The starting design was a nanobody of 112 residues, set against a DUF6723 family protein from Paraburkholderia tropica. It met the target's strands and nearby loops with all three CDRs and part of its framework.

Target sequence: MSMRKAQLQAARLNAARGKVRAPTRDDYDVDIHPERIEEGRYYAALRILRTTDGKLIYPFDGCARPGPCTSADEVKEAARSMANELIRADVNDPEA

Starting nanobody: EVQLVESGGGLVQAGGSLRLSCVASGIVSSLEYMAWYRQPPGNERDWVATIADDLIVYADSVKGRFTVSRDNAKNTLYLQMNSLEPEDTATYYCWDYTRKIWGQGTLVTVSS

Predicted complex (target, then binder):
């Protein structure tokens, strides 16, 4: 292997070690768990993990908790909608 | 006040193994959202692995060689490192996403 080719290969391996590819919508793991506070009053626990680099996108300090909603199904739908918006924004401008 | 203290680093030959520990000191209820990072000499900090609840995700460069585990009874996060390579030489840090704190790091040197 020529010296130039070996140097280029080493640079590619080093870049791969130090960088991850840009995320797509399929690179997020979303977990939603509805929590009943009282009859007819639900919030959701929401977690969003970006799997390309293991970054926790949600929750974060000061984040809004999905809810309150009157049913578990309603709050899960609200949490999913919030997650979709957060993921769309992150794909467009990924957090460092 | 919670502090994270890494330990278990040292000098090891290529092909060897080490187990790192990250102990949370102070009053800690859980270590739910944690990560391992490493900083090679003269380089930026690289992600190694994240544990979020029951989900564990690894950087491609360490998959199959490194294993994360957690012992909530001891408030300790572990990184088992096998088949070590010189490229694994770095200071290893644990990160707590919930509390937004870093440990002070433990140095791992892998010699060829």
């Amino acid at each position: 292997m020529s010296m130039r080719k070996a140097q280029l290969q080493a640079a590619r391996l080093n870049a791969a070690r130090g960088k991850v590819r840009a995320p797509t919508r399929d690179d997020y793991d979303v977990d939603i768990h509805p929590e009943r506070i009282e009859e007819g009053r639900y919030y959701a626990a929401l977690r969003i993990l970006r799997t390309t680099d293991g970054k926790l996108i949600y929750p974060f300090d000061g984040c809004a908790r999905p809810g309150p909603c009157t049913s578990a199904d309603e709050v899960k739908e609200a949490a999913r909608s919030m997650a979709n918006e957060l993921i769309r924004a992150d794909v467009n401008d990924p957090e460092a | 006040e919670v502090q994270l203290v890494e330990s278990g680093g040292g000098l090891v030959q290529a092909g060897g193994s080490l187990r790192l520990s990250c102990v949370a000191s102070g009053i800690v209820s859980s270590l739910e959202y944690m990560a391992w990072y490493r900083q090679p000499p003269g380089n930026e900090r690289d992600w190694v692995a994240t544990i979020a609840d029951d989900l564990i995700v690894y950087a491609d460069s360490v998959k199959g060689r490194f294993t994360v585990s957690r012992d909530n009874a001891k408030n300790t996060l572990y990184l088992q490192m096998n088949s070590l390579e010189p490229e694994d030489t770095a200071t290893y840090y644990c990160w707590d996403y919930t509390r937004k704190i870093w440990g002070q790091g433990t140095l791992v040197t892998v010699s060829s």

All structures and effects on binding described here were computed, not measured. Numbering runs sequentially along each chain, without an antibody scheme.

The binder's Y33, in CDR1, lay against target R47, L56 and P59. In CDR2, L55 and V57 rested on target L49. T50 of CDR2 and Y97 of CDR3 hydrogen-bonded to the backbone of target G54, while framework W47 covered target residues 52 to 54. Each round was compared with the reference, the best design up to that point.

Round 1 changed A to Q at position 52, V to R at 57, Y to F at 97 and K to R at 100. V57 and Y97 held the contacts just described, while A52 grazed target R47 and L49, and K100 grazed target D61. Predicted affinity fell sharply. No reliable pose emerged, and no single mutation could be blamed.

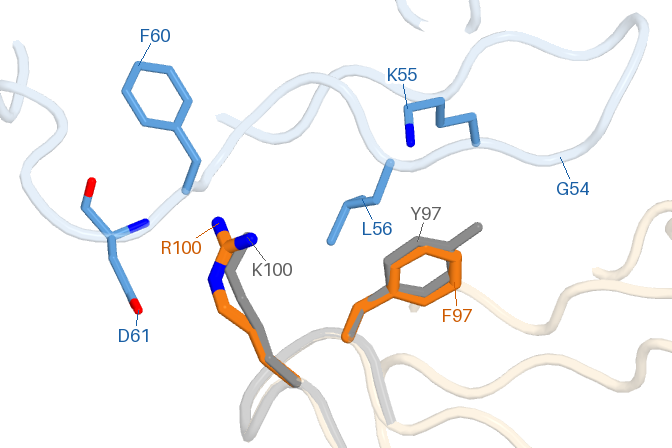
Y to F at 97 and K to R at 100, overlaid on the reference pose near target G54, L56 and D61, with old side chains gray, new ones orange and target residues blue. Here and below, any dashes link polar atoms that lie close in one sampled model; a bond that most other predictions lack is treated as absent in the text.

Round 2 tried Y to L at position 33, T to S at 50, L to H at 55 and Y to K at 97, replacing residues that touched target R47, G54, L49 and L56, among others. Computed binding went far down. With so much of the interface altered, the binder could not be placed with confidence.

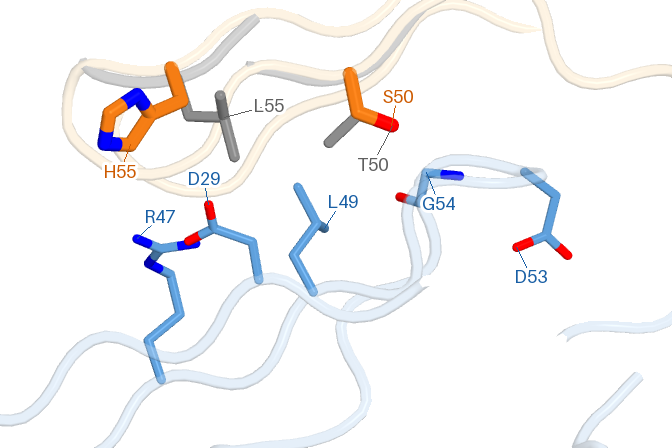
L to H at 55 and T to S at 50, overlaid on the reference pose near target D29, L49 and G54.

Round 3 combined T to N at position 50, L to G at 55 and Y to R at 97. T50 and Y97 had bonded to target G54, and L55 had touched target D29 and L49. The predicted effect was strongly negative, with no dependable pose. Glycine's lack of a side chain may have contributed.

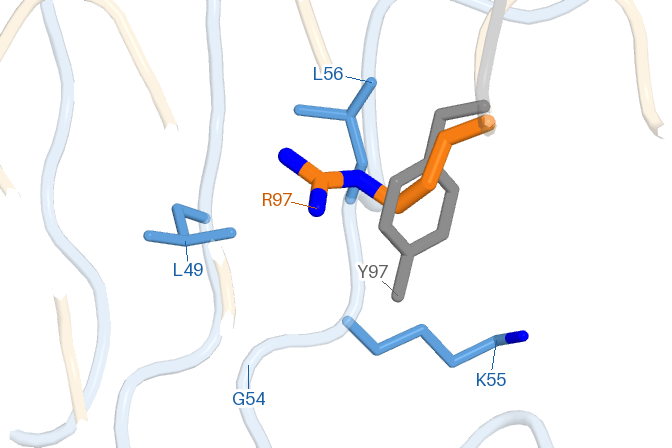
Y to R at 97, overlaid on the reference pose near target G54, K55 and L56.

Round 4 made one mutation, Y to M at position 97, where the tyrosine bonded to target G54 and leaned on target K55 and L56. The variant was predicted to bind much worse, and its placement was uncertain. Methionine has no hydroxyl, and this design may have depended on that hydrogen bond.

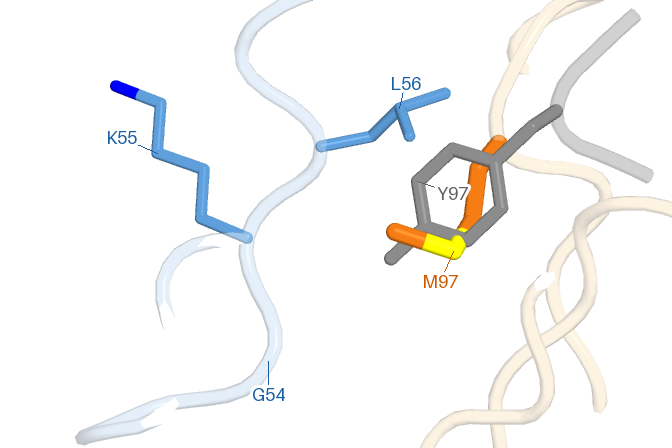
Y to M at 97, with target G54, K55 and L56.

Round 5 changed Y to S at position 33, whose ring lay on target R47, L56 and P59. This was predicted to be very damaging, and no convincing pose remained. Serine is probably too small to cover that patch.

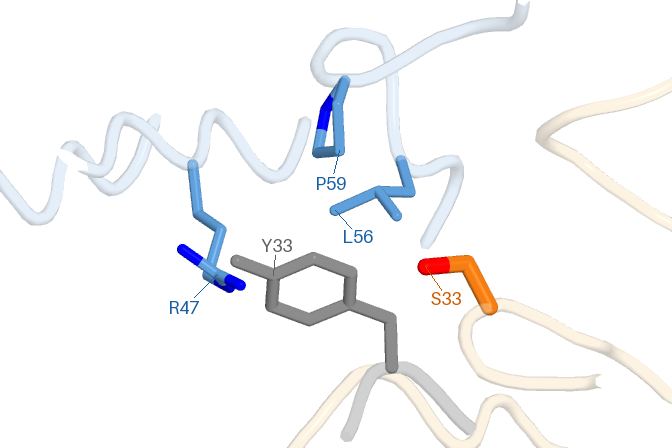
Y to S at 33, with target R47, L56 and P59.

Round 6 brought T to E at position 50, D to T at 53, L to V at 55 and Y to G at 97. The binder's D53 had sat near the like-charged target D31, and the others had touched target G54, L49 or L56. Predicted affinity dropped steeply. No trustworthy pose was found, and any relief of charge repulsion was masked.

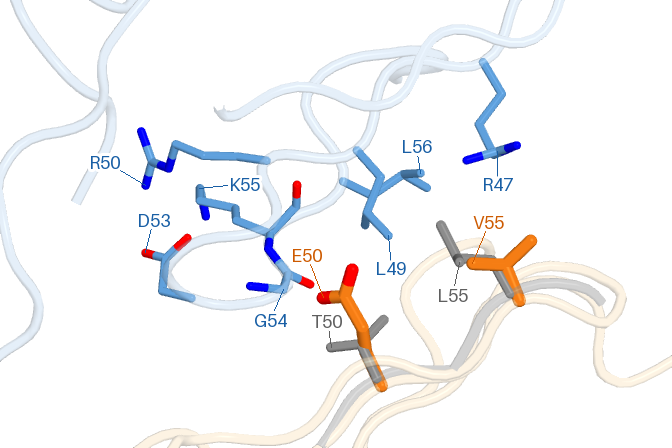
T to E at 50 and L to V at 55, overlaid on the reference pose near target L49 and G54.

Round 7 changed L to K at position 55, which rested on target D29 and L49. Computed binding went up, and this became the reference. The pose shifted, and the lysine kept both contacts while forming a salt bridge with D29. It likely suits a spot where a greasy residue adjoins an acid, offering a hydrocarbon stem to one and a positive tip to the other.

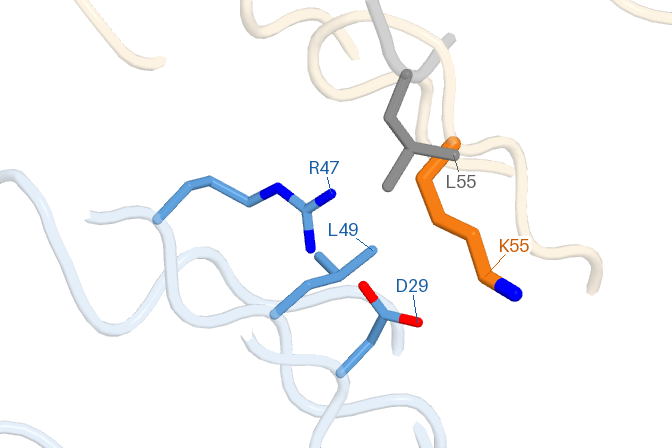
L to K at 55, with target D29, R47 and L49.

Round 8 tried Y to H at position 33, A to L at 52 and V to T at 57. Y33 covered its usual patch, A52 brushed target R47, L49 and L56, and V57 touched target L49 and T51. The set was predicted to bind far worse, with no reliable pose. A smaller ring, crowding or added polarity could each be responsible.

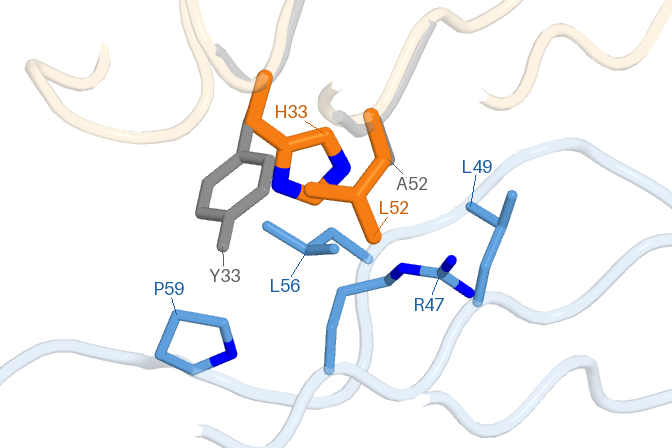
Y to H at 33 and A to L at 52, overlaid on the reference pose near target R47, L49 and L56.

Round 9 changed V to G at position 28, Y to M at 97 and T to L at 98. Of these, only Y97 had steady contacts, with target G54 and L56. Predicted affinity rose, and all three were carried forward. In a shifted pose, M97 lay against target K55 and L56, L98 reached target L56 and P59, and the binder's A52 settled onto target L49. G28 made no steady contact. The new nonpolar packing may have offset the lost hydrogen bond, which would explain why methionine fared differently in round 4.

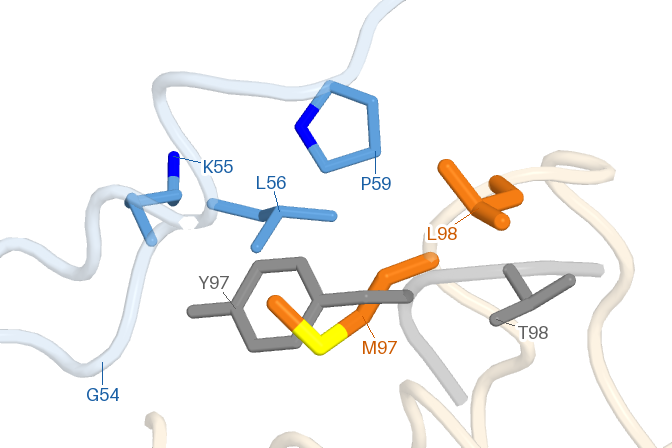
Y to M at 97 and T to L at 98, with target G54, K55, L56 and P59.

Round 10 changed K to F at position 55, the binder's salt-bridge partner for target D29. The predicted effect was heavily negative, leaving no credible pose. Phenylalanine cannot pair with the acid, and may be too bulky here.

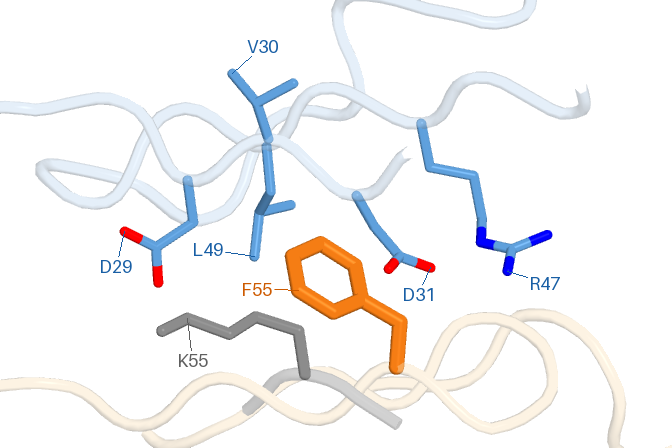
K to F at 55, with target D29, R47 and L49.

Round 11 combined Y to F at position 33, T to I at 50, A to I at 52 and K to R at 55, at sites touching target R47, G54, L49 and D29, respectively. Computed binding plunged, and the pose was unresolved. Even the conservative swaps cannot be judged separately in such company.

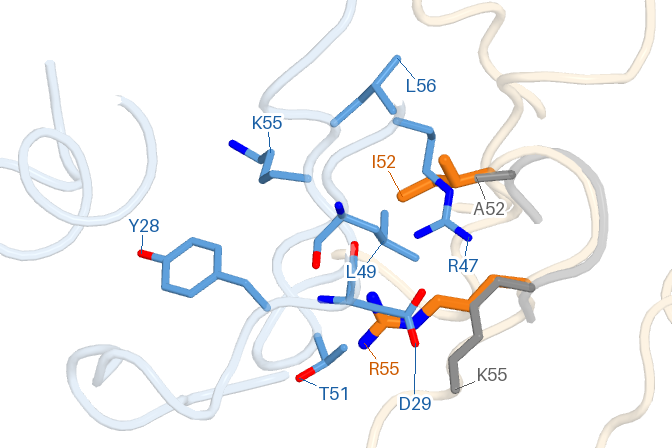
K to R at 55 and A to I at 52, overlaid on the reference pose near target D29, R47 and L49.

Round 12 tried Y to E at position 33, M to N at 97 and L to F at 98, all of which had touched target L56. This was predicted to be severely damaging, and gave no dependable placement. Putting polar groups against that leucine was a plausible cost.

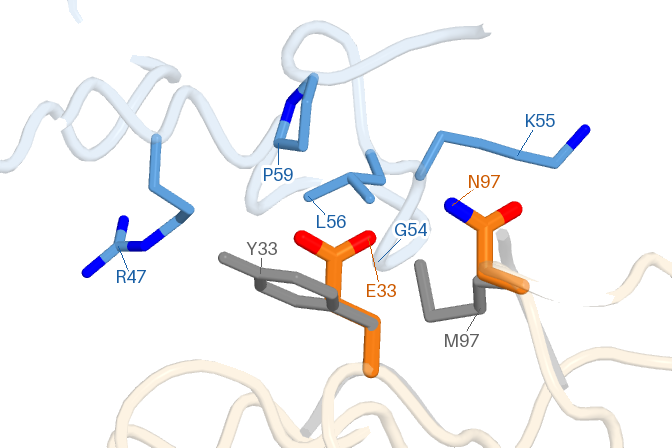
Y to E at 33 and M to N at 97, overlaid on the reference pose near target R47, L56 and P59.

Round 13 changed K to W at position 55, where the lysine met target D29 and L49. Predicted affinity fell a long way. Tryptophan spread across target D29, V30, D31, R47 and L49, and the shifted binder gained framework contacts. However, the salt bridge vanished, along with the binder's Y33 contact with target R47 and its T50 bond to target G54. The extra surface apparently did not repay those losses.

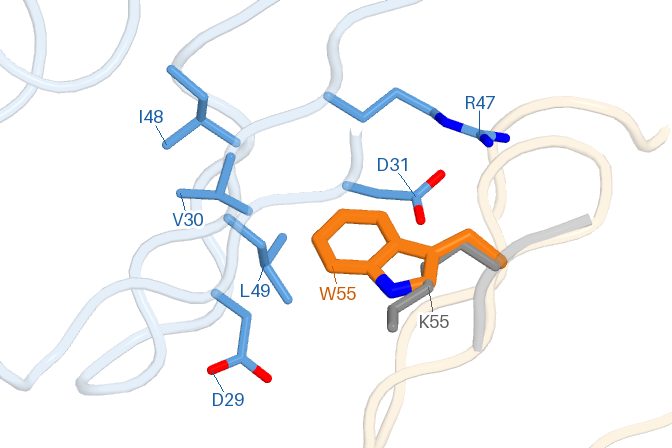
K to W at 55, with the old binder overlaid on the new pose near target D29, D31, R47 and L49.

Round 14 changed S to A at position 29, S to N at 30, V to L at 57 and L to F at 98. The serines had no steady contacts, V57 touched target L49 and T51, and L98 touched target L56 and P59. The combination was predicted to be advantageous and became the reference. L57 kept the same partners, and A29 and N30 gained none. F98 lay along target P59, F60 and D61, with a backbone-to-backbone hydrogen bond to D61, while binder W47 lost target T52 and M97 lost target K55. The ring's reach is a likely contributor, though it was never tested alone.

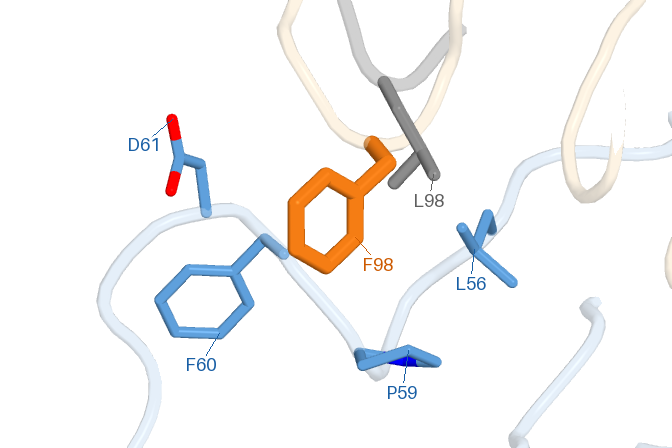
L to F at 98, with target L56, P59, F60 and D61.

Round 15 changed M to Y at position 97, where methionine rested on target L56. Computed binding went down. Tyrosine regained its bond to target G54 and its contact with target K55, so the contacts do not explain the decline. The preference here seems to depend on the surrounding residues.

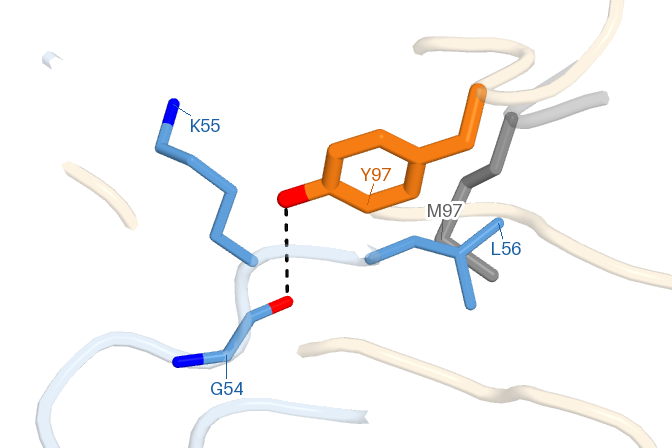
M to Y at 97, with target G54, K55 and L56.

Round 16 changed Y to D at position 33, still lying on target R47, L56 and P59. The variant was predicted to bind much worse. In a shifted pose, aspartate formed a salt bridge with R47 and touched L56, but lost P59. As with serine, broad coverage seems to be what was missing.

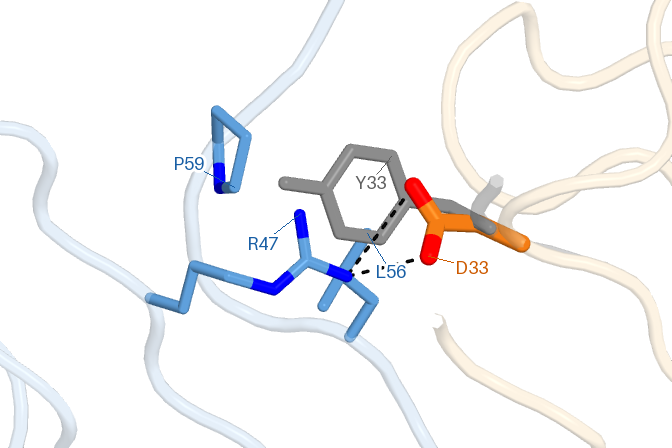
Y to D at 33, with target R47, L56 and P59.

Round 17 combined Y to R at position 33, T to K at 50, F to E at 98 and K to P at 100. Y33, T50 and F98 had touched target R47, G54 and D61, among others, while K100 skimmed target E95. Predicted affinity fell drastically, with no reliable pose. Placing arginine near target R47 and glutamate near target D61 may have caused repulsion.

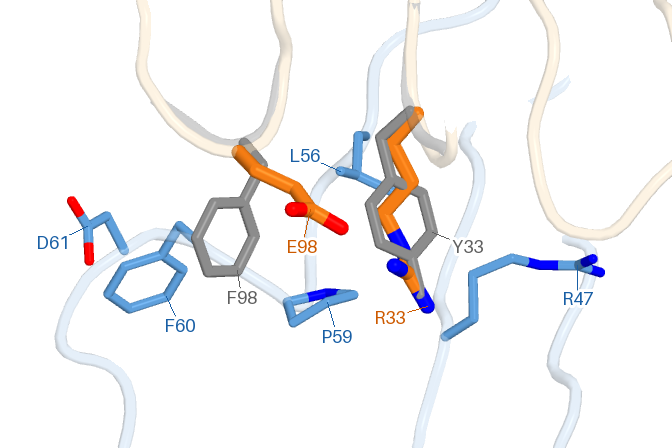
F to E at 98 and Y to R at 33, overlaid on the reference pose near target R47, P59 and D61.

The best design was the one from round 14. It had a confidently modelled interface and was predicted to bind far better than the start, from which it differed by G28, A29, N30, K55, L57, M97 and F98.

Final nanobody: EVQLVESGGGLVQAGGSLRLSCVASGIGANLEYMAWYRQPPGNERDWVATIADDKILYADSVKGRFTVSRDNAKNTLYLQMNSLEPEDTATYYCWDMFRKIWGQGTLVTVSS

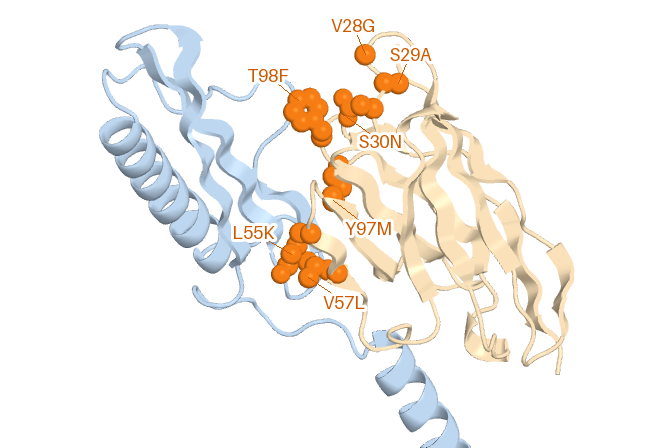
The final complex, with the target pale blue, the binder pale orange and side chains that differ from the start as orange spheres.

Against this target, the predictions favor tyrosine at binder position 33, covering target R47, L56 and P59, and lysine at 55, lying on target L49 while pairing with D29. They favor nonpolar CDR3 residues as a pair: methionine at 97 on target L56, and phenylalanine at 98 along target P59 to D61. The best design also kept W47 and T50 against target G54, with small A52 and aliphatic L57 on target L49, though none of these was tested alone.

The predictions argue against short polar residues at 33, aromatic rings at 55, and methionine at 97 without its accompanying mutations. An added salt bridge or hydrogen bond was no guarantee of better predicted binding, least of all when it cost existing packing.